User: The target is a bacterial RES domain-containing protein.

Target sequence: MLSGWRICRRPFADLSGEGARQVGGRWNTPGQPMLYTAATPELAALEVRVHLDLAPDLIPDDYVLMRVDLGGLAIETVTAIPVDPAAFGDRWLAERRTPVLRVPSAIIAESSNLLINPLHPDGPGRMGPVRDFTFDARLWLPLR

Starting minibinder, 89 residues: MSLKEQLEKVKQMMKKLVKLFLDVTYDNPGKIPEFFKEADKLKEYVNKVIEENKDDEEAKEELELVKKRIKAMEKEVQEIKEKVEKANQ

Structure prediction before any mutation:
Amino acid sequence: MLSGWRICRRPFADLSGEGARQVGGRWNTPGQPMLYTAATPELAALEVRVHLDLAPDLIPDDYVLMRVDLGGLAIETVTAIPVDPAAFGDRWLAERRTPVLRVPSAIIAESSNLLINPLHPDGPGRMGPVRDFTFDARLWLPLR
Amino acid sequence: MSLKEQLEKVKQMMKKLVKLFLDVTYDNPGKIPEFFKEADKLKEYVNKVIEENKDDEEAKEELELVKKRIKAMEKEVQEIKEKVEKANQ
């Protein structure tokens, strides 16, 4: 069964894609919602880690790990990152081609992120278990 | 104020700045002006602590790292600001 994994702060643990609507992401410009998940929980953690360059004692204590059940949803797969991923994602959202878009991770190309259009008639999937998530302090050991 | 007390104040100001950073980068671009204002206040205070404790190399190294982290956050917030402004045109 296909699952998407998302690590976020507890108030944002929902299927709305509202954060991406407000501030955009790699695969969308502001204006339409998109829910960003990773195909594995370890990739979800890595995606958050590369975005945050903060000592562990400065990281908020309300992070959670959320699973999204994507079983049975149609998937469009992108095999190579396009020149303009945000323009591609905006078009995919607007055209409502599939509820799920599988894209390569920019961090580890062999791994996938699963992007979800919450406004697609068949999306956004079903919210699974949500649990408290604590980053292992060794993930934040400074290289400087 | 002792160096220890100054470093604790830096830590508290940094926690406030991180909360604004996460709000701005996640879903509240309306807080962007407050983020930059608080970032400037923290940088100013950090520079003051460095100046008052010139002979403490370990503290200076730590505080320069704090300034690097503030600049990284400012770069990301600036990119968000530009993205949001472009989308509203």

What is the site like?

Reply: It combines nonpolar target side chains, including Phe12, Val23, Pro30, Leu54 and Leu58, with charged Arg9 and Asp57. The binder meets it mainly through helices 1 and 3. All structures here are computed, and each mutation's effect is inferred from the predicted interface, not measured.

User: Binder Asp27, in the loop after helix 1, rests against target Phe12 and Gly19. Verdict on Asp27Gly?

Reply: Predicted to be beneficial. Glycine only grazes target Gly19, Gln22 and Val23, but binder Val84 now meets Val23. Removing the side chain may let the binder settle closer. This variant becomes the parent, on which mutations are built and judged.

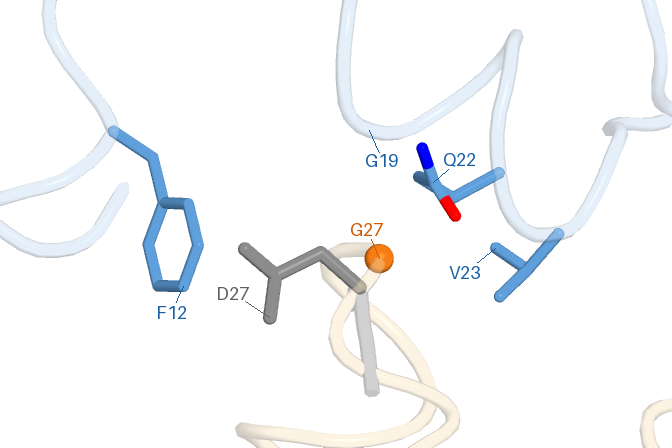
Asp27Gly, with the old side chain gray, the new residue orange, and target Phe12, Gly19, Gln22 and Val23 blue. Throughout, dashed lines are the polar contacts of just the one model drawn; the discussion ignores those that don't recur across predictions.

User: Lys83, on binder helix 3, lies against target Pro30. Does Lys83Met disrupt association?

Reply: Yes, modelled association suffers. Methionine still reaches Pro30, so lysine's charged tip may contribute something beyond packing.

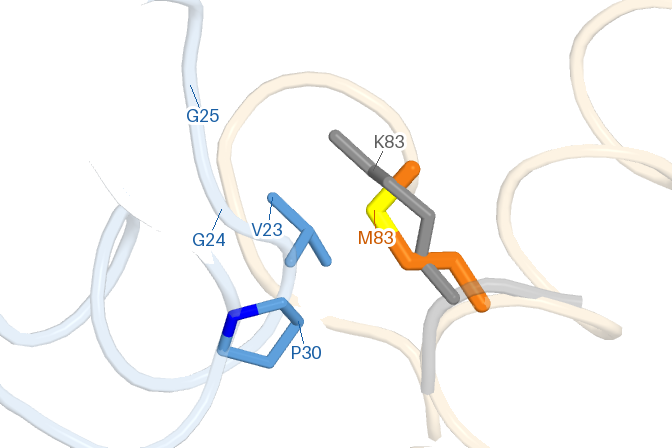
Lys83Met with target Val23, Gly24, Gly25 and Pro30.

User: Lys15, on binder helix 1, leans on target Leu58. What would you expect from Lys15Asn?

Reply: Expect weaker binding, likely. Asparagine hardly reaches Leu58, probably because it lacks lysine's long hydrocarbon stem.

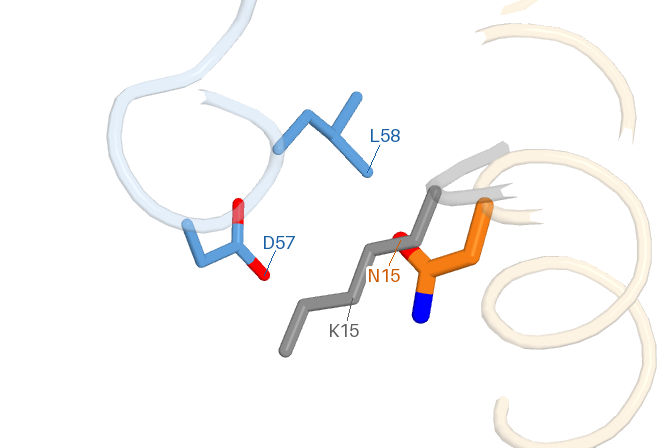
Lys15Asn with target Asp57 and Leu58.

User: Binder Val24, in helix 1, just brushes target Val23. Verdict on Val24Ile?

Reply: Neutral, as predicted. Isoleucine's contact is equally faint, so the extra carbon seems to find nothing to cover. The parent keeps valine.

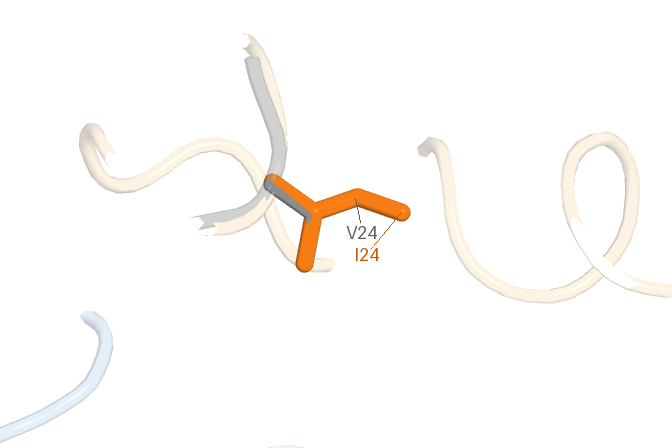
Val24Ile, with no target residue near enough to draw.

User: Binder Met14, in helix 1, contacts target Leu58, while loop residue Asn28 grazes target Val23. Does Met14Tyr/Asn28Leu disrupt association?

Reply: No, predicted association is essentially unaffected, and the parent stays. Tyrosine retains the Leu58 contact, and leucine skims target Phe12 and Val23. Neither appears to add much packing, though opposing effects could also cancel.

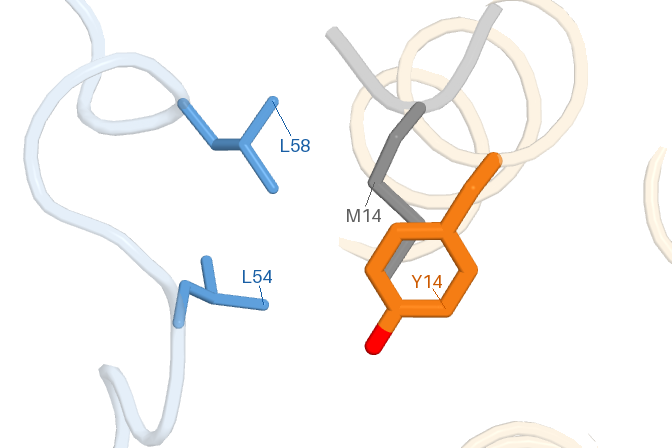
Met14Tyr with target Leu54 and Leu58.

User: What would you expect if binder Lys83, resting on target Pro30, underwent Lys83His?

Reply: Expect binding to weaken. Histidine keeps that contact, as methionine does, so the contacts don't explain either result. Lysine's reach and dependable positive charge may matter.

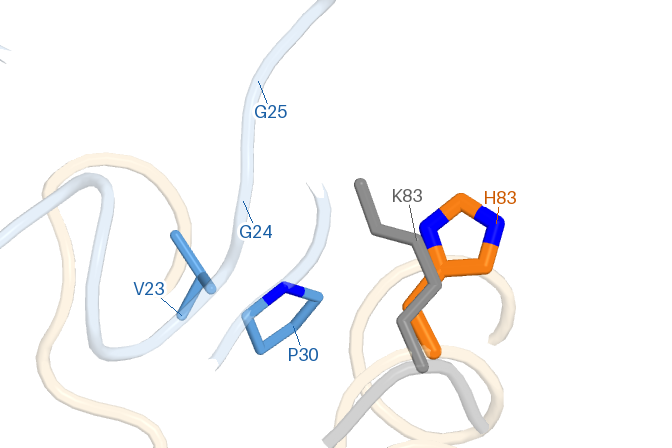
Lys83His with target Val23, Gly24, Gly25 and Pro30.

User: Binder Asp23, in helix 1, forms a salt bridge with target Arg9, and Gly27 lightly touches target Gly19, Gln22 and Val23. Verdict on Asp23Trp/Gly27Tyr?

Reply: Detrimental in the prediction. Both rings meet target Phe12, and tyrosine also reaches target Glu18, but the salt bridge disappears. Binder Tyr26 loses target Cys8 and Phe12, and binder Val84 loses Val23. Lost charge pairing, loop crowding or both could be responsible.

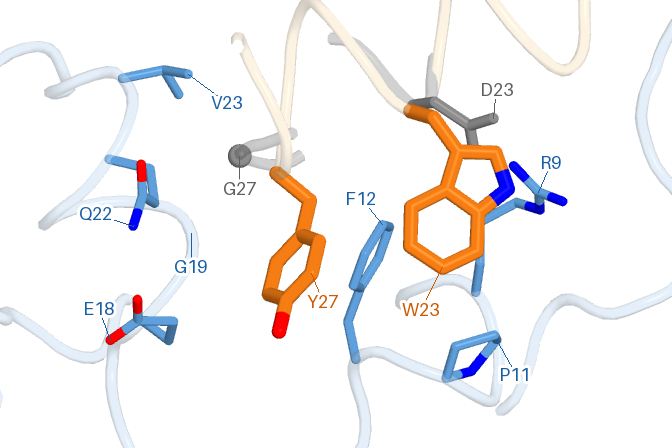
Asp23Trp/Gly27Tyr with target residues including Arg9, Phe12, Glu18 and Val23.

User: Binder Val84, in helix 3, sits against target Val23. Does Val84Gln disrupt association?

Reply: Yes, it is predicted to. Glutamine merely brushes target Gln22 and Pro30. A compact nonpolar side chain probably suits Val23 better than a long polar one.

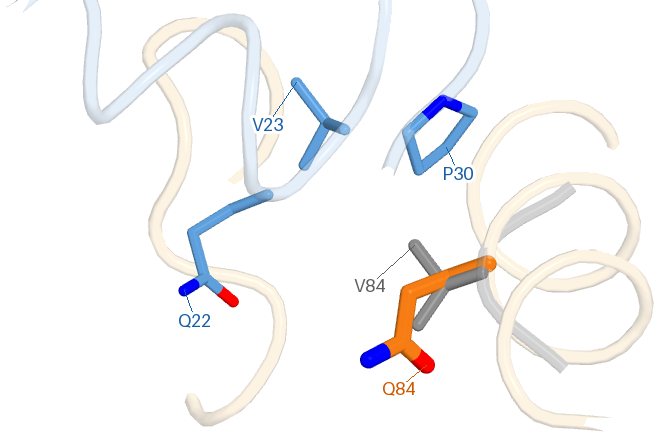
Val84Gln with target Gln22, Val23 and Pro30.

User: Binder Gly27 skims target Gly19, Gln22 and Val23. What would you expect from Gly27Asn?

Reply: Expect weaker binding. Asparagine lies against target Phe12 and Gly19, like the original aspartate, while binder Tyr26 loses Cys8 and Phe12 and binder Val84 loses Val23. A side chain here seems to prop other parts of the interface apart.

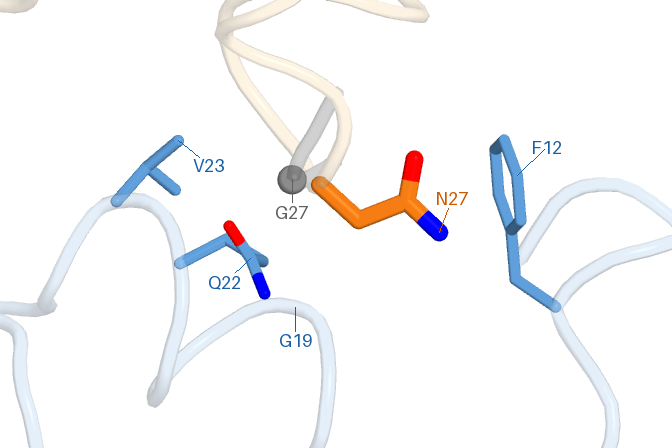
Gly27Asn with target Phe12, Gly19, Gln22 and Val23.

User: Binder Tyr26, at the end of helix 1, contacts target Cys8, Arg9 and Phe12. Verdict on Tyr26Phe?

Reply: Computed to be neutral, so it is not kept. Phenylalanine holds those contacts and adds target Tyr63, suggesting the hydroxyl contributes little.

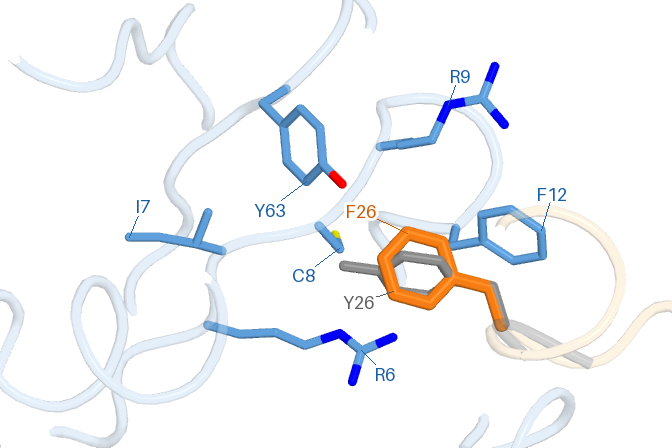
Tyr26Phe with target residues including Cys8, Arg9, Phe12 and Tyr63.

User: Binder Lys11, in helix 1, makes a salt bridge to target Asp57, and Val84 touches target Val23. Does Lys11His/Val84Ser disrupt association?

Reply: Yes, predicted association weakens. Histidine touches Asp57 and hydrogen-bonds to it in place of the salt bridge, while serine only grazes target Gln22 and Pro30. The lost Val23 packing echoes Val84Gln, but either mutation could carry the cost.

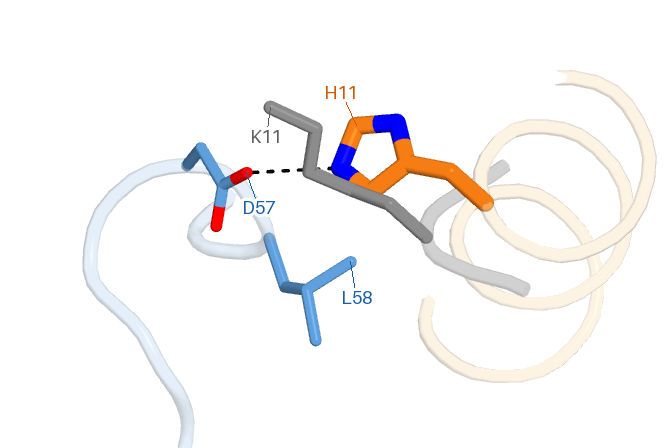
Lys11His with target Asp57 and Leu58.

User: What would you expect from Tyr26Asp, replacing the binder ring that lies against target Cys8, Arg9 and Phe12?

Reply: Expect stronger binding, probably. Aspartate forms a salt bridge with Arg9 and still touches Phe12. Pairing with arginine's positive charge seems worth more than the ring's broader packing. This becomes the parent, carrying Gly27 and Asp26.

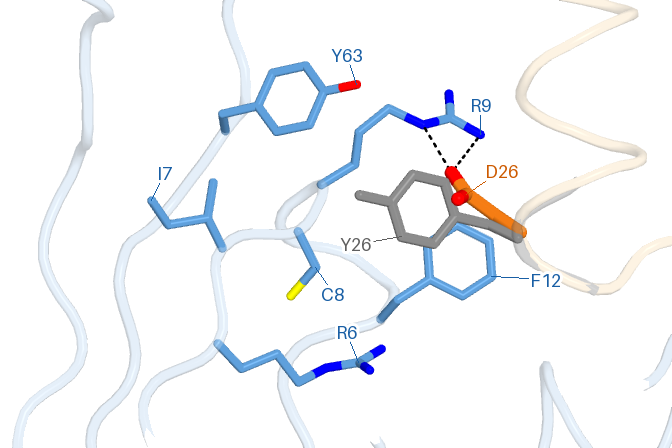
Tyr26Asp with target residues including Cys8, Arg9, Phe12 and Tyr63.

User: Binder Asp26 now pairs with target Arg9 and touches Phe12. Verdict on Asp26Thr?

Reply: Predicted to be detrimental. Threonine keeps Phe12 but cannot form the salt bridge. Binder Phe21, Thr25 and Glu76 also lose their contacts with target His51, so the bridge may help position the wider interface.

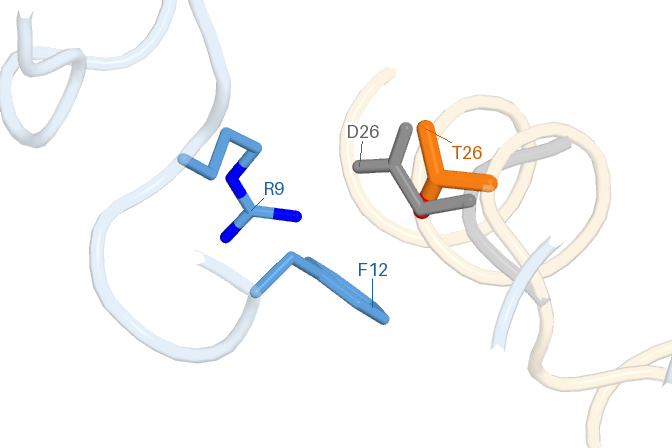
Asp26Thr with target Arg9 and Phe12.

User: Starting from those same aspartate contacts, does Asp26Gln disrupt association?

Reply: Yes, in the model. Glutamine lies against target Arg9 and Phe12 without a salt bridge, and the same His51 contacts vanish. Polarity alone apparently cannot replace the negative charge.

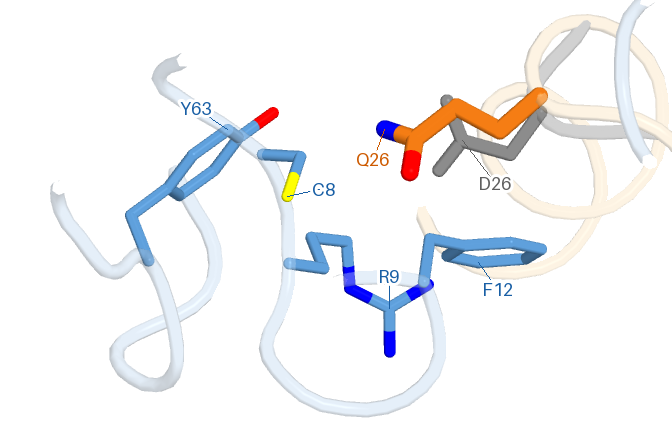
Asp26Gln with target Cys8, Arg9, Phe12 and Tyr63.

User: On binder helix 1, Val18 contacts target Leu54 and Asp23 pairs with target Arg9. What would you expect from Val18Ala/Asp23Leu?

Reply: Expect weaker binding, likely. Alanine still touches Leu54, joined by binder Leu22, but Leu23 finds no consistent partner and binder Met14 loses target Leu58. The missing salt bridge is a plausible cause, though the smaller alanine may contribute.

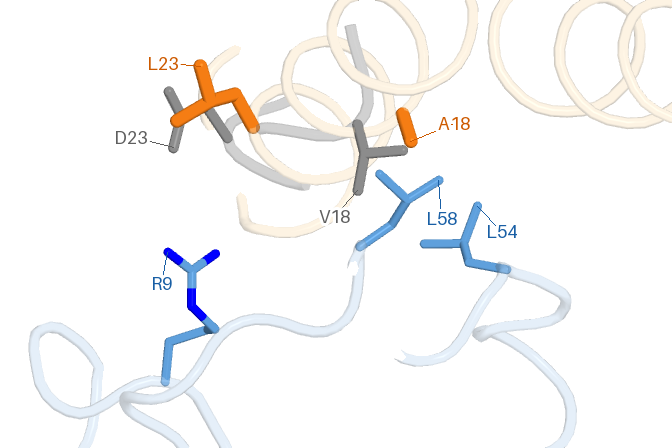
Val18Ala/Asp23Leu with target Arg9, Leu54 and Leu58.

User: Verdict on Val18Phe, at that same binder contact with target Leu54?

Reply: Neutral by prediction, so valine stays. The ring reaches target Leu52, Leu54 and Ile59, while binder Met14 loses target Leu58. The gain and loss may offset each other.

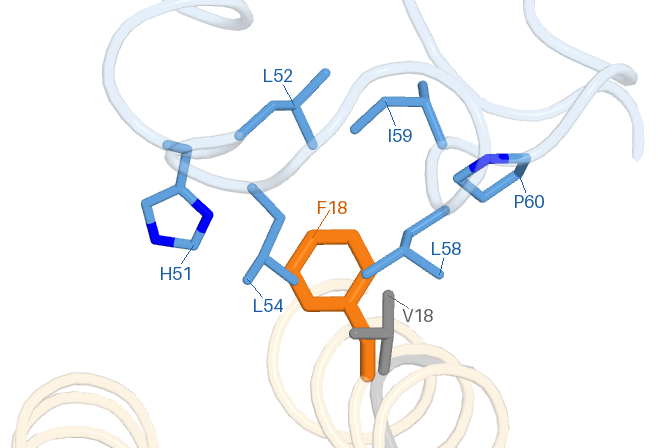
Val18Phe with target residues including Leu52, Leu54, Leu58 and Ile59.

User: Binder Met14 rests on target Leu58, and Asn28 brushes target Val23. Does Met14Gln/Asn28Leu disrupt association?

Reply: No, association is predicted to improve, and both mutations enter the parent. Glutamine maintains the Leu58 contact, while leucine settles against target Phe12, plausibly burying nonpolar surface. Neither earns sole credit, since the neutral Met14Tyr/Asn28Leu variant differs at both positions 14 and 26.

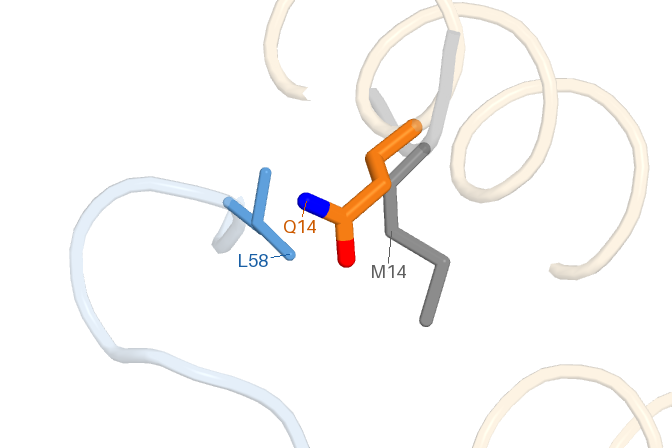
Met14Gln with target Leu58.

User: Binder Arg69, in helix 3, leans on target Leu54. What would you expect from Arg69Asp?

Reply: Expect roughly unchanged binding. Aspartate also contacts Leu54, suggesting that the sign of the charge matters little here. The parent keeps arginine.

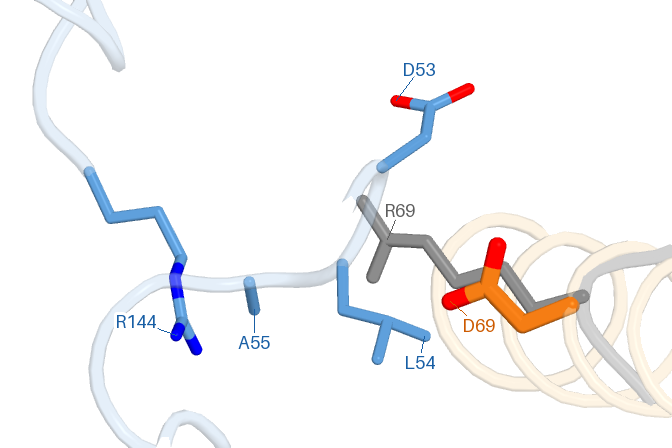
Arg69Asp with target Asp53, Leu54, Ala55 and Arg144.

User: Which design is best overall?

Reply: Met14Gln/Tyr26Asp/Asp27Gly/Asn28Leu, which is predicted to be far better than the start and has a confidently modelled interface.

Its sequence: MSLKEQLEKVKQMQKKLVKLFLDVTDGLPGKIPEFFKEADKLKEYVNKVIEENKDDEEAKEELELVKKRIKAMEKEVQEIKEKVEKANQ

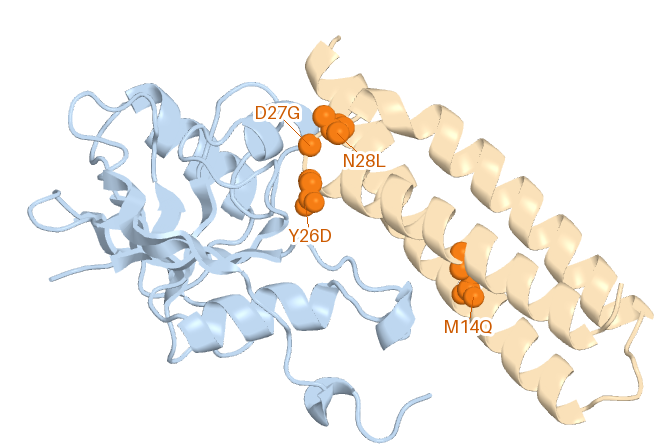
The final complex, with the target pale blue, the binder pale orange and side chains that differ from the start as orange spheres.

User: What does this target want from a binder?

Reply: The predictions favor negative charge facing target Arg9, most clearly binder Asp26 and probably Asp23, which is only changed alongside other mutations. They favor glycine at 27, compact nonpolar Val84 against target Val23, and lysines at 15 and 83 against target Leu58 and Pro30, respectively.

The best design also places Leu28 on target Phe12 and Gln14 on target Leu58, a choice supported only as a pair. It keeps Lys11 bridged to target Asp57 and Val18 on target Leu54, with Phe21, Thr25 and Glu76 around target His51.

The predictions argue against uncharged residues at 26, side chains at 27, polar residues at 84, shortening Lys15 and replacing Lys83. Extra bulk at 18 or 24 and charge reversal at 69 bring no predicted gain.